# Recognition of ArsH by a helical minibinder

The target was ArsH, an arsenic resistance protein from Pseudomonadota. Its binding site combined a largely hydrophobic helical surface, several strands, and loops bearing both polar and nonpolar groups. The binder was a three-helix protein of 90 residues.

Target sequence: MPKESVLSDLPNILPDALHVPERSKLSAPESTHRPRILLLHGSLRKVSYSRLLTQEAARLLEHFGAETRIYDPAGLPLPDDAPIDHPKVQELRDLSLWSEGQVWTSPERHGAMTGVMKSQIDWIPLAMGAIRPTQGRTLAVMQVSGGSQSFNAVNQMRVLGRWMRMVTIPNQSSVASSTSTAV

Starting binder sequence: GIRQRLNVAFILLMSVVAFRLTQARSEEQIDAAERLTNEFLAQMYNRSIAHLEETGDLELAAAVRRDSRRNARSFQEMARRARRALRRRQ

Predicted complex (target, then binder):
């Protein structure tokens, strides 16, 4: 298990605005593991506000007692350009099966989530044989928007979550200003 | 701002808690999730509200208080649905 000091090297967090609950209160007594949360983000840029927000979210989730994994979409082919045995595709599908919930964070581009975000979601199937990789698992949606606040990407991601039979958290987040050149 | 940061923190808490509610096998598990959520709302929101009131930001403090009440109601509805689902299985 990583120590709290190992996690201090992650992107900026606002410690004075954060009160961390006791970790024992976040874990169910009968559980054999911490809640497993997969985080997806919708950017391939080296400097991206959606990637940074995803990294901060993972640190917060770890503070809440979750085990997190952030998927790196670099090298993921488009759904029609590769077979399902491609290593990046298998990694994503394995992470989906591992997860008990997911957090999706996308920039809004042209009034929608990014193609990078949608491509990741397209690779996660409704069924893998007898297994349902997303059904009944939780989903939280967040977006970053340039200029004025907008909700188009989170609303679309909610539709996808519903289609994939996920239990989407009622609250959502739209960050109105991007401080990066993430396009 | 502070309202958005608190909203993000609440969303992420709900990512942990909501899964446990969907998997609950007993009233005790639902009660624990409710206590944890109420403690989080009290600690995170009340400390922020107190700070804003201390610095004279009373309009923003009122807005954060409304956010806290709305989030508490949203969670309570989730907890009520989980209890109904548990009772139907038993």
């Amino acid at each position: 298990m990583p120590k709290e000091s190992v996690l201090s090297d992650l992107p900026n967090i606002l410690p004075d605005a954060l009160h961390v609950p006791e970790r024992s209160k976040l874990s169910a007594p009968e559980s054999t593991h911490r809640p497993r949360i997969l985080l997806l983000h919708g950017s391939l840029r080296k400097v991206s506000y959606s990637r940074l927000l995803t990294q901060e979210a993972a640190r917060l989730l770890e503070h809440f007692g979750a085990e997190t994994r952030i998927y790196d979409p670099a090298g993921l082919p488009l759904p029609d350009d590769a077979p399902i045995d491609h290593p990046k595709v298998q990694e994503l599908r394995d992470l989906s099966l591992w997860s008990e919930g997911q957090v999706w964070t996308s920039p809004e581009r042209h009034g929608a989530m990014t193609g990078v975000m949608k491509s990741q979601i397209d690779w996660i199937p409704l069924a893998m044989g007898a297994i349902r990789p997303t059904q009944g698992r939780t989903l939280a949606v967040m977006q970053v928007s340039g200029g004025s606040q907008s909700f188009n990407a989170v609303n679309q991601m909610r539709v996808l979550g519903r289609w994939m039979r996920m239990v989407t958290i009622p609250n959502q987040s739209s960050v109105a200003s991007s401080t990066s050149t993430a396009v | 701002g502070i309202r958005q940061r608190l909203n993000v923190a609440f969303i992420l808490l709900m990512s942990v808690v909501a899964f446990r509610l969907t998997q609950a096998r007993s009233e005790e598990q639902i009660d624990a999730a409710e206590r944890l959520t109420n403690e989080f709302l009290a600690q995170m929101y009340n400390r922020s509200i107190a700070h804003l009131e201390e610095t004279g930001d009373l309009e923003l403090a009122a807005a954060v208080r409304r956010d806290s009440r709305r989030n508490a109601r949203s969670f309570q509805e989730m907890a009520r649905r989980a209890r109904r689902a548990l009772r139907r299985r038993q």

Every structure and every verdict on binding came from prediction, not measurement. Each mutant was made from, and compared with, the best design so far, called the template.

## 1. Val8Thr

Val8Thr scored level with the template and was not kept. In the binder's first helix, valine had rested against target Met142, whereas threonine formed a hydrogen bond to target Ser173. Binder Leu12 and Arg20 also lost contacts with target Phe64 and His33, respectively. The new polar bond may have roughly repaid these losses.

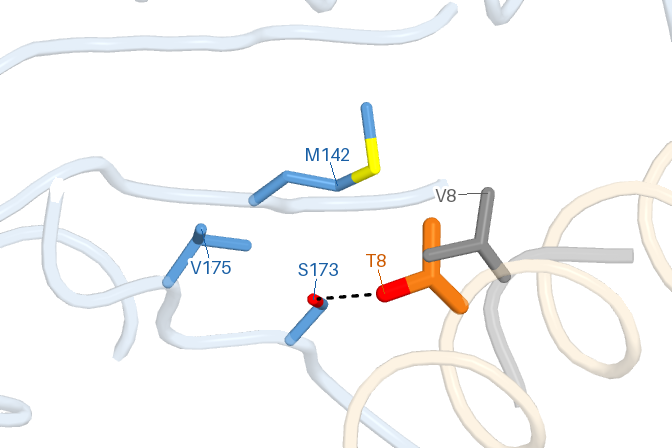
Val8Thr beside target Met142, Ser173 and Val175, with the old side chain in gray, the new one in orange and target residues in blue. In every panel, a dashed line is a polar contact in that particular model; the description keeps to bonds found in a majority of the models.

## 2. Gln43Ser

The prediction was indifferent to Gln43Ser, and the template stood. Glutamine in the second helix had lain against target His19, but the shorter serine found no lasting partner. The pose shifted, bringing binder Arg25 to target Ala28 and drawing binder Leu36 away from target Lys25 and Leu26. The glutamine's contact thus appeared dispensable.

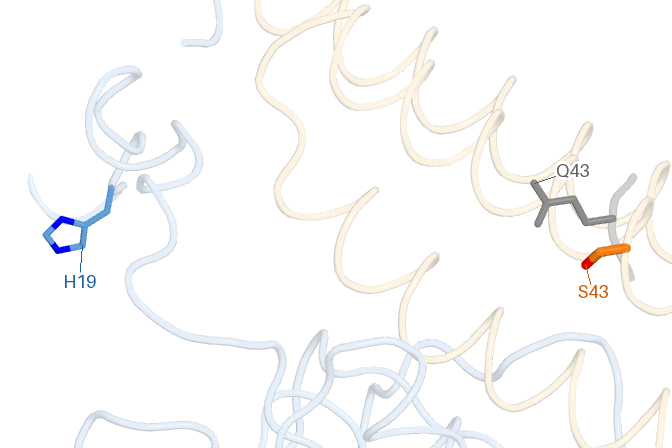
Gln43Ser with target His19.

## 3. Ile11Phe

Ile11Phe was predicted to be damaging and was discarded. Isoleucine in the first helix had fitted against target Asn171, Gln172 and Ser173. The mutant could not be placed reliably, so it offered no contacts to interpret, although a rigid aromatic ring may simply have been too bulky here.

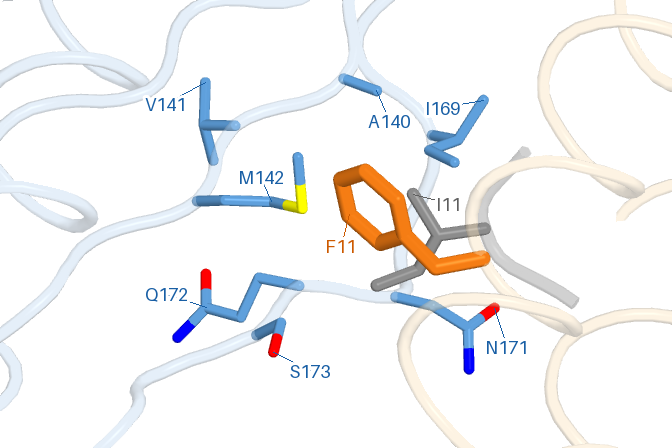
Ile11Phe among target residues including Met142, Ile169, Asn171, Gln172 and Ser173.

## 4. Leu12Ala

Leu12Ala came out ahead in the prediction and became the template. Leucine in the first helix had touched target Ala57, Leu60, Leu61, Phe64 and Val103, of which alanine retained Leu60, Leu61 and Phe64. As the pose shifted, binder Val8, Ala9 and Ile11 met target Ala57, Leu60 and Met142, respectively, while binder Gln4 and Arg20 gave up hydrogen bonds to the target backbone. A lone methyl group plausibly let the helix settle more comfortably on this hydrophobic surface.

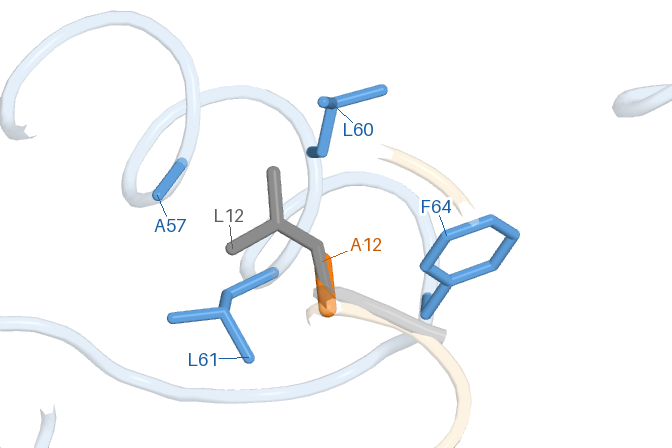
Leu12Ala with target Ala57, Leu60, Leu61 and Phe64, the old binder superimposed on the new pose.

## 5. Gln43Met

Gln43Met produced no clear predicted change and was set aside. In this template the glutamine had no persistent target partner. Methionine restored contact with target His19, and binder Leu36 gained contact with target Leu26. As with serine, the result suggested that touching the histidine from this position mattered little.

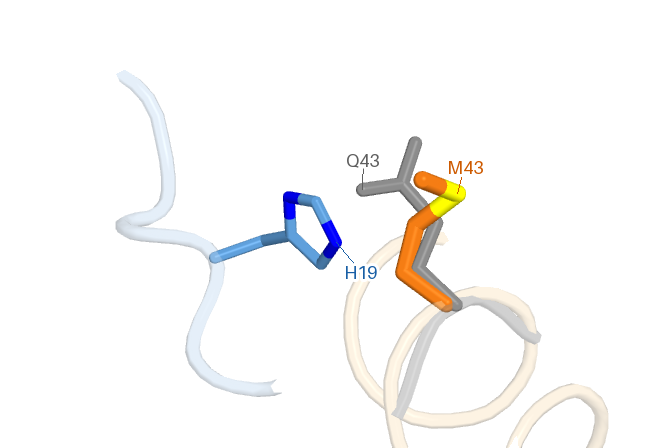
Gln43Met with target His19, the old binder superimposed on the new pose.

## 6. Arg5Glu

The calculation favored Arg5Glu, which was carried forward. Arginine, near the start of the first helix, had only grazed target Glu56. In a shifted pose, glutamate lay along the target loop from Leu10 to Ile13 and hydrogen-bonded to both the side chain and backbone of Asn12. A carboxylate can accept hydrogen bonds from amide NH groups, as an arginine side chain cannot, which probably suited this loop.

Elsewhere, binder Leu6 reached target Ile13 and binder Arg47 formed a salt bridge with target Asp16, although the recently gained contacts with target Ala57 and Met142 disappeared.

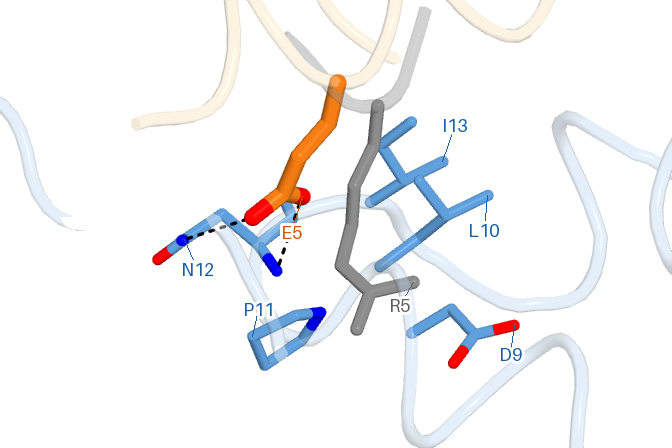
Arg5Glu with target Asp9 through Ile13, the old binder superimposed on the new pose.

## 7. Phe19Val

Phe19Val brought a large predicted gain and entered the template. Both side chains, late in the first helix, touched target Pro35 and Glu100, and the only new interaction was a hydrogen bond from binder Gln23 to target Glu100. Removing the ring may have eased crowding around that acidic residue, but the contacts alone did not explain so large an effect.

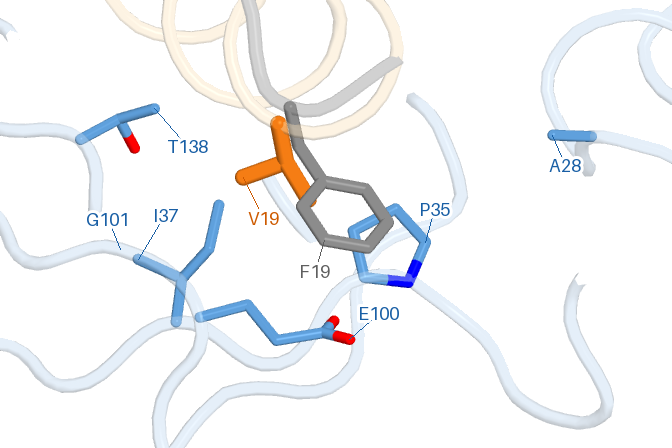
Phe19Val with target residues including Pro35, Ile37, Glu100 and Thr138.

## 8. Ala12Val

Ala12Val scored below the template, so alanine stayed. Valine preserved the contacts with target Leu60, Leu61 and Phe64 and added Ala57, while binder Arg20 and Gln29 parted from target Ala28 and Glu30, respectively. Like leucine before it, valine touched more of the target yet fared worse than alanine, suggesting that bulk here hindered the seating of the helix.

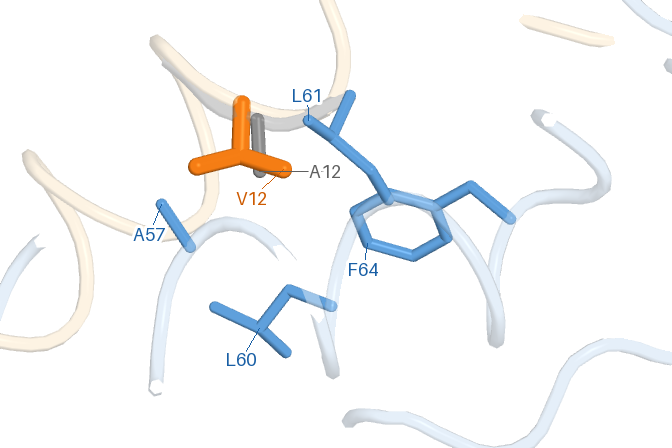
Ala12Val with target Ala57, Leu60, Leu61 and Phe64.

## 9. Glu5Gln/Ala12Leu

Glu5Gln/Ala12Leu came out behind in the prediction, and neither mutation was retained. Glutamine remained against target Leu10, Asn12 and Ile13 but lacked the hydrogen bonds that glutamate had made to the latter two. Leucine again extended to target Ala57, and binder Ile2, Leu6 and Val8 each lost a contact. Weaker anchoring at the loop and renewed crowding were both plausible causes, and the paired change could not separate them.

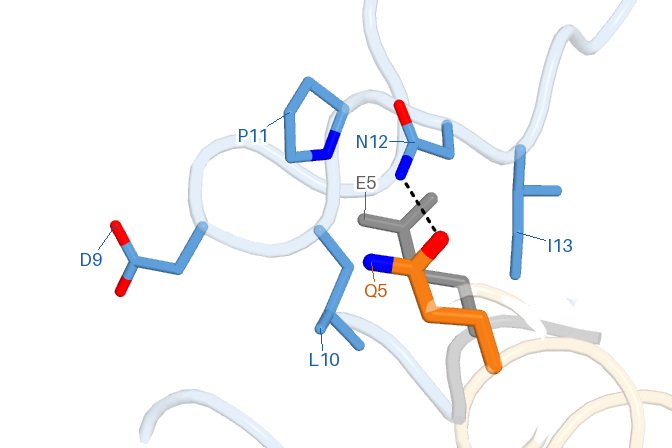
Glu5Gln with target Asp9, Leu10, Pro11, Asn12 and Ile13.

## 10. Val16Ile

Val16Ile was predicted to be tolerated, without displacing the template. Valine in the first helix had touched only target Leu61, while isoleucine also reached Pro35, Phe64 and Ala66. Binder Val19 meanwhile lost target Pro35, so some of the packing may merely have passed between neighbors.

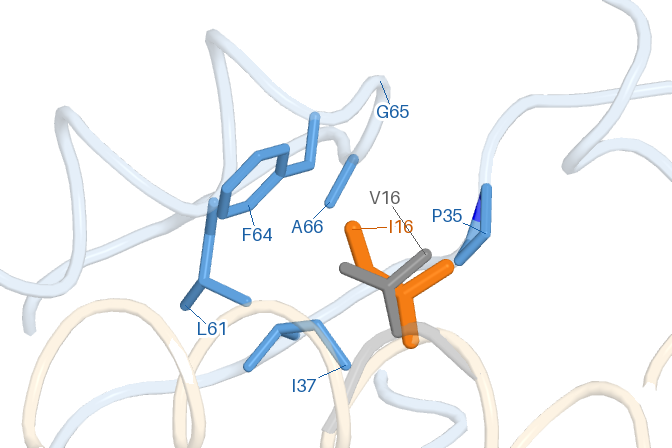
Val16Ile with target residues including Pro35, Leu61, Phe64 and Ala66.

## 11. Phe10Tyr

Phe10Tyr left the prediction essentially unchanged and was not adopted. Either ring, projecting from the first helix, leaned on target Asn171. The added hydroxyl made no hydrogen bond to the target, consistent with its lack of effect.

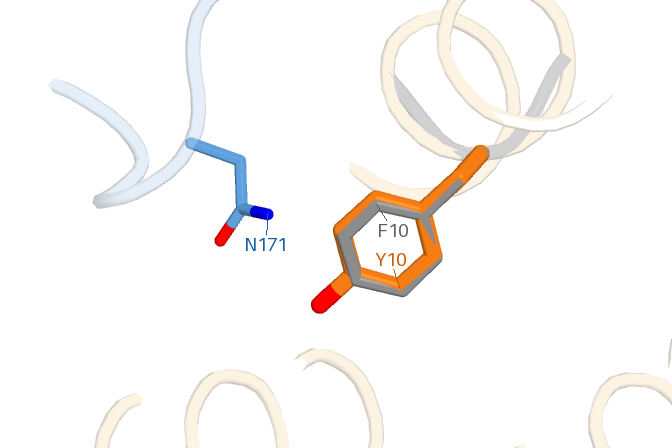
Phe10Tyr with target Asn171.

## 12. Arg20Tyr/Phe40Ala

Arg20Tyr/Phe40Ala scored above the template and replaced it. Arginine in the first helix had touched target Ala28 and Pro35 and hydrogen-bonded to the His33 backbone; tyrosine instead lay against Leu26, Ser27 and Pro35. In the second helix, phenylalanine had met target Val20 and Pro21, whereas alanine met His19 and Pro21.

Binder Leu13 and Val16 gained nonpolar contacts and binder Arg25 formed a salt bridge with target Glu30, while binder Glu5 and Gln29 each lost a hydrogen bond. The tyrosine ring may have suited the leucine and proline surface, and alanine may have made room, but neither mutation was tested alone.

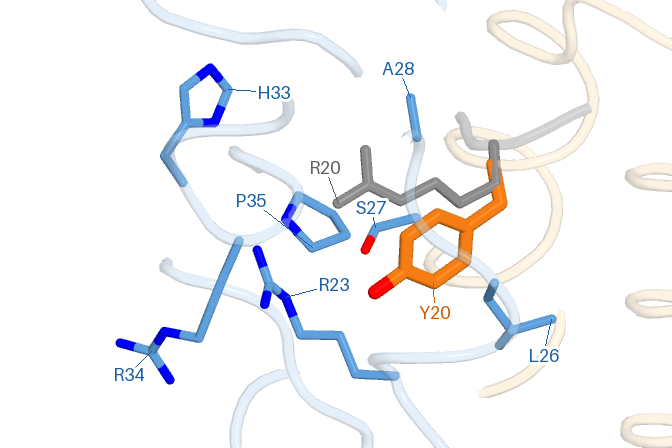
Arg20Tyr with target residues including Leu26, Ser27, Ala28, His33 and Pro35.

## 13. Leu13Tyr

With Leu13Tyr the calculation showed no preference, and leucine remained. Both residues bridged target Pro21 and Phe64 from the first helix. Gains elsewhere, such as binder Tyr20 meeting target Arg23, were apparently offset by losses, such as binder Ala40 leaving target Pro21.

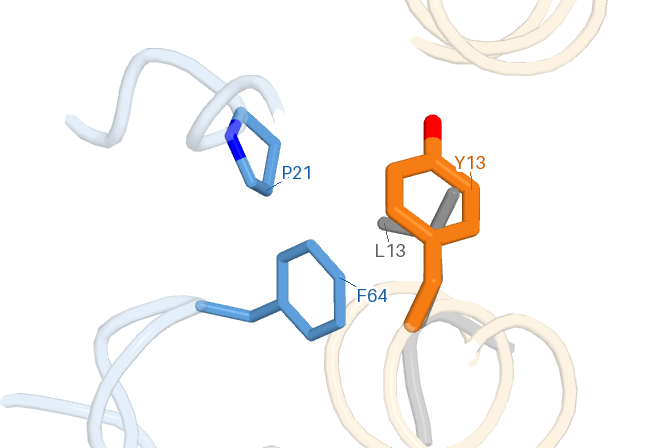
Leu13Tyr with target Pro21 and Phe64.

## 14. Val16Met

Val16Met scored about the same as the template and was passed over. Valine now touched target Leu61 and Phe64. Flexible methionine kept Phe64 but exchanged Leu61 for Pro35, Gly65 and Ala66, and the salt bridge from binder Arg25 to target Glu30 was lost. The longer reach seemed to offer no net benefit.

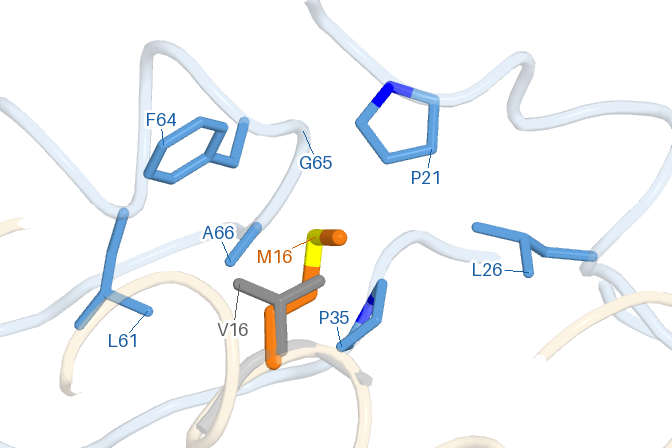
Val16Met with target residues including Pro35, Leu61, Phe64, Gly65 and Ala66.

## 15. Val16Phe

Val16Phe was neutral in the prediction, leaving valine in place. The ring gave up target Leu61, covered the same residues as methionine and also reached target Leu26. With several nonpolar side chains performing alike, this position appeared to have spare room that did not need filling.

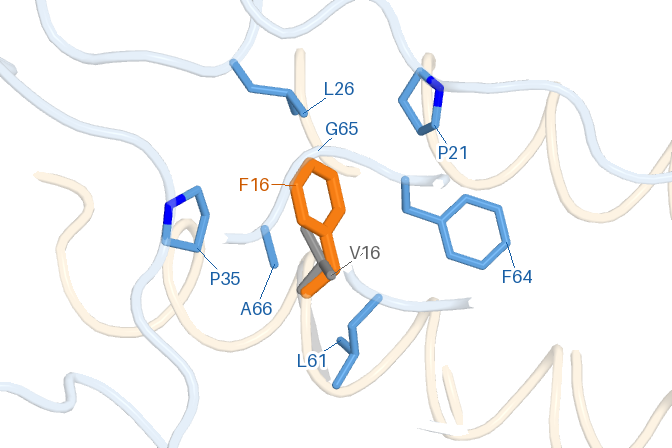
Val16Phe with target residues including Leu26, Pro35, Leu61, Phe64 and Ala66.

## 16. Asn71Gln

Asn71Gln gave neither a predicted gain nor a loss, and the template held. Both amides hydrogen-bonded from the third helix to target Asn171, so the extra methylene seemed easily accommodated.

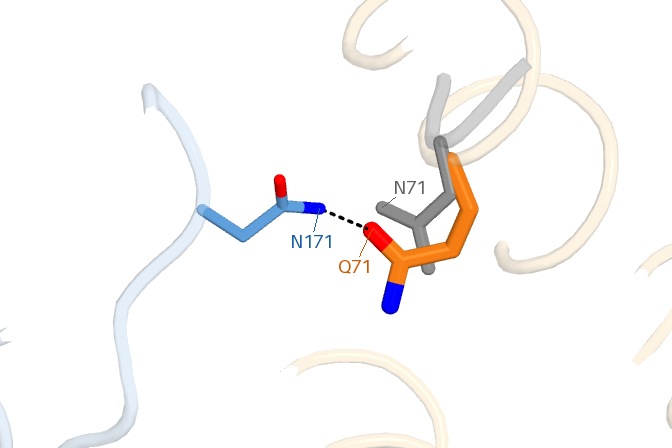
Asn71Gln with target Asn171.

## 17. Ile11Ser

Ile11Ser came out even in the prediction and was not taken up. Serine replaced isoleucine's packing along target Asn171 to Ser173 with hydrogen bonds to Asn171 and Ser173. Binder Asn71 and Ser74 lost their own bonds to target Asn171, suggesting an exchange of partners. Beside the phenylalanine result, this implied that size constrained the position more than polarity did.

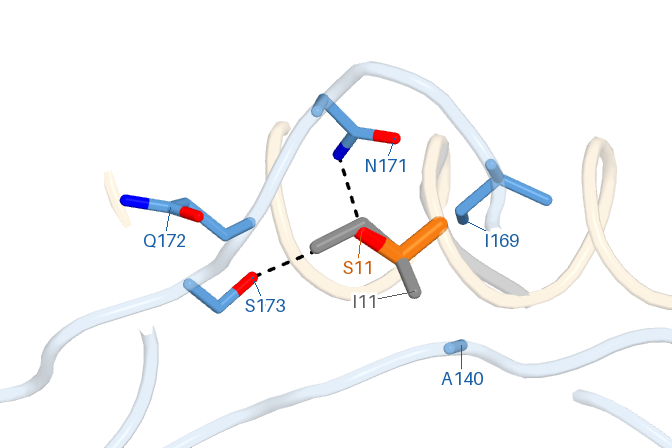
Ile11Ser with target Ala140, Ile169, Asn171, Gln172 and Ser173.

## The final design and the preferences of the site

The best design was Arg5Glu/Leu12Ala/Phe19Val/Arg20Tyr/Phe40Ala, reached with mutant 12. It scored far above the starting binder, and its interface was predicted with confidence.

Final binder sequence: GIRQELNVAFIALMSVVAVYLTQARSEEQIDAAERLTNEALAQMYNRSIAHLEETGDLELAAAVRRDSRRNARSFQEMARRARRALRRRQ

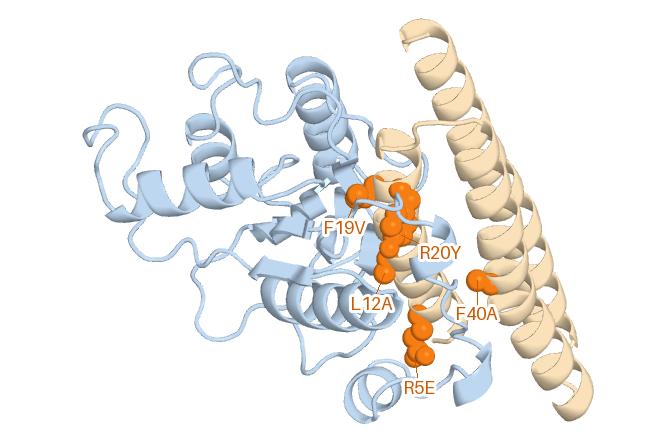
The final complex, with the target in pale blue, the binder in pale orange and side chains that differ from the start as orange spheres.

The binder's first helix carried most of the modelled interface, supported by the second helix along target Leu14 to Leu26 and the third along target Thr168 to Asn171. The predictions favored glutamate at binder position 5 to hydrogen-bond with the loop around target Asn12, alanine at 12 against target Leu60, Leu61 and Phe64, and compact valine at 19 beside target Pro35 and Glu100. Tyrosine at 20 and alanine at 40 were favored as a pair.

Binder position 16 accepted nonpolar side chains of varied size, position 11 accepted isoleucine or serine, and the substitutions tried at 8, 10, 13, 43 and 71 made little difference. The predictions argued against phenylalanine at 11 or 19, valine or leucine at 12, and arginine at 5. Overall, they favored modest side chains where the first helix seemed to fit closely, and extra contacts alone were no sign of a predicted gain.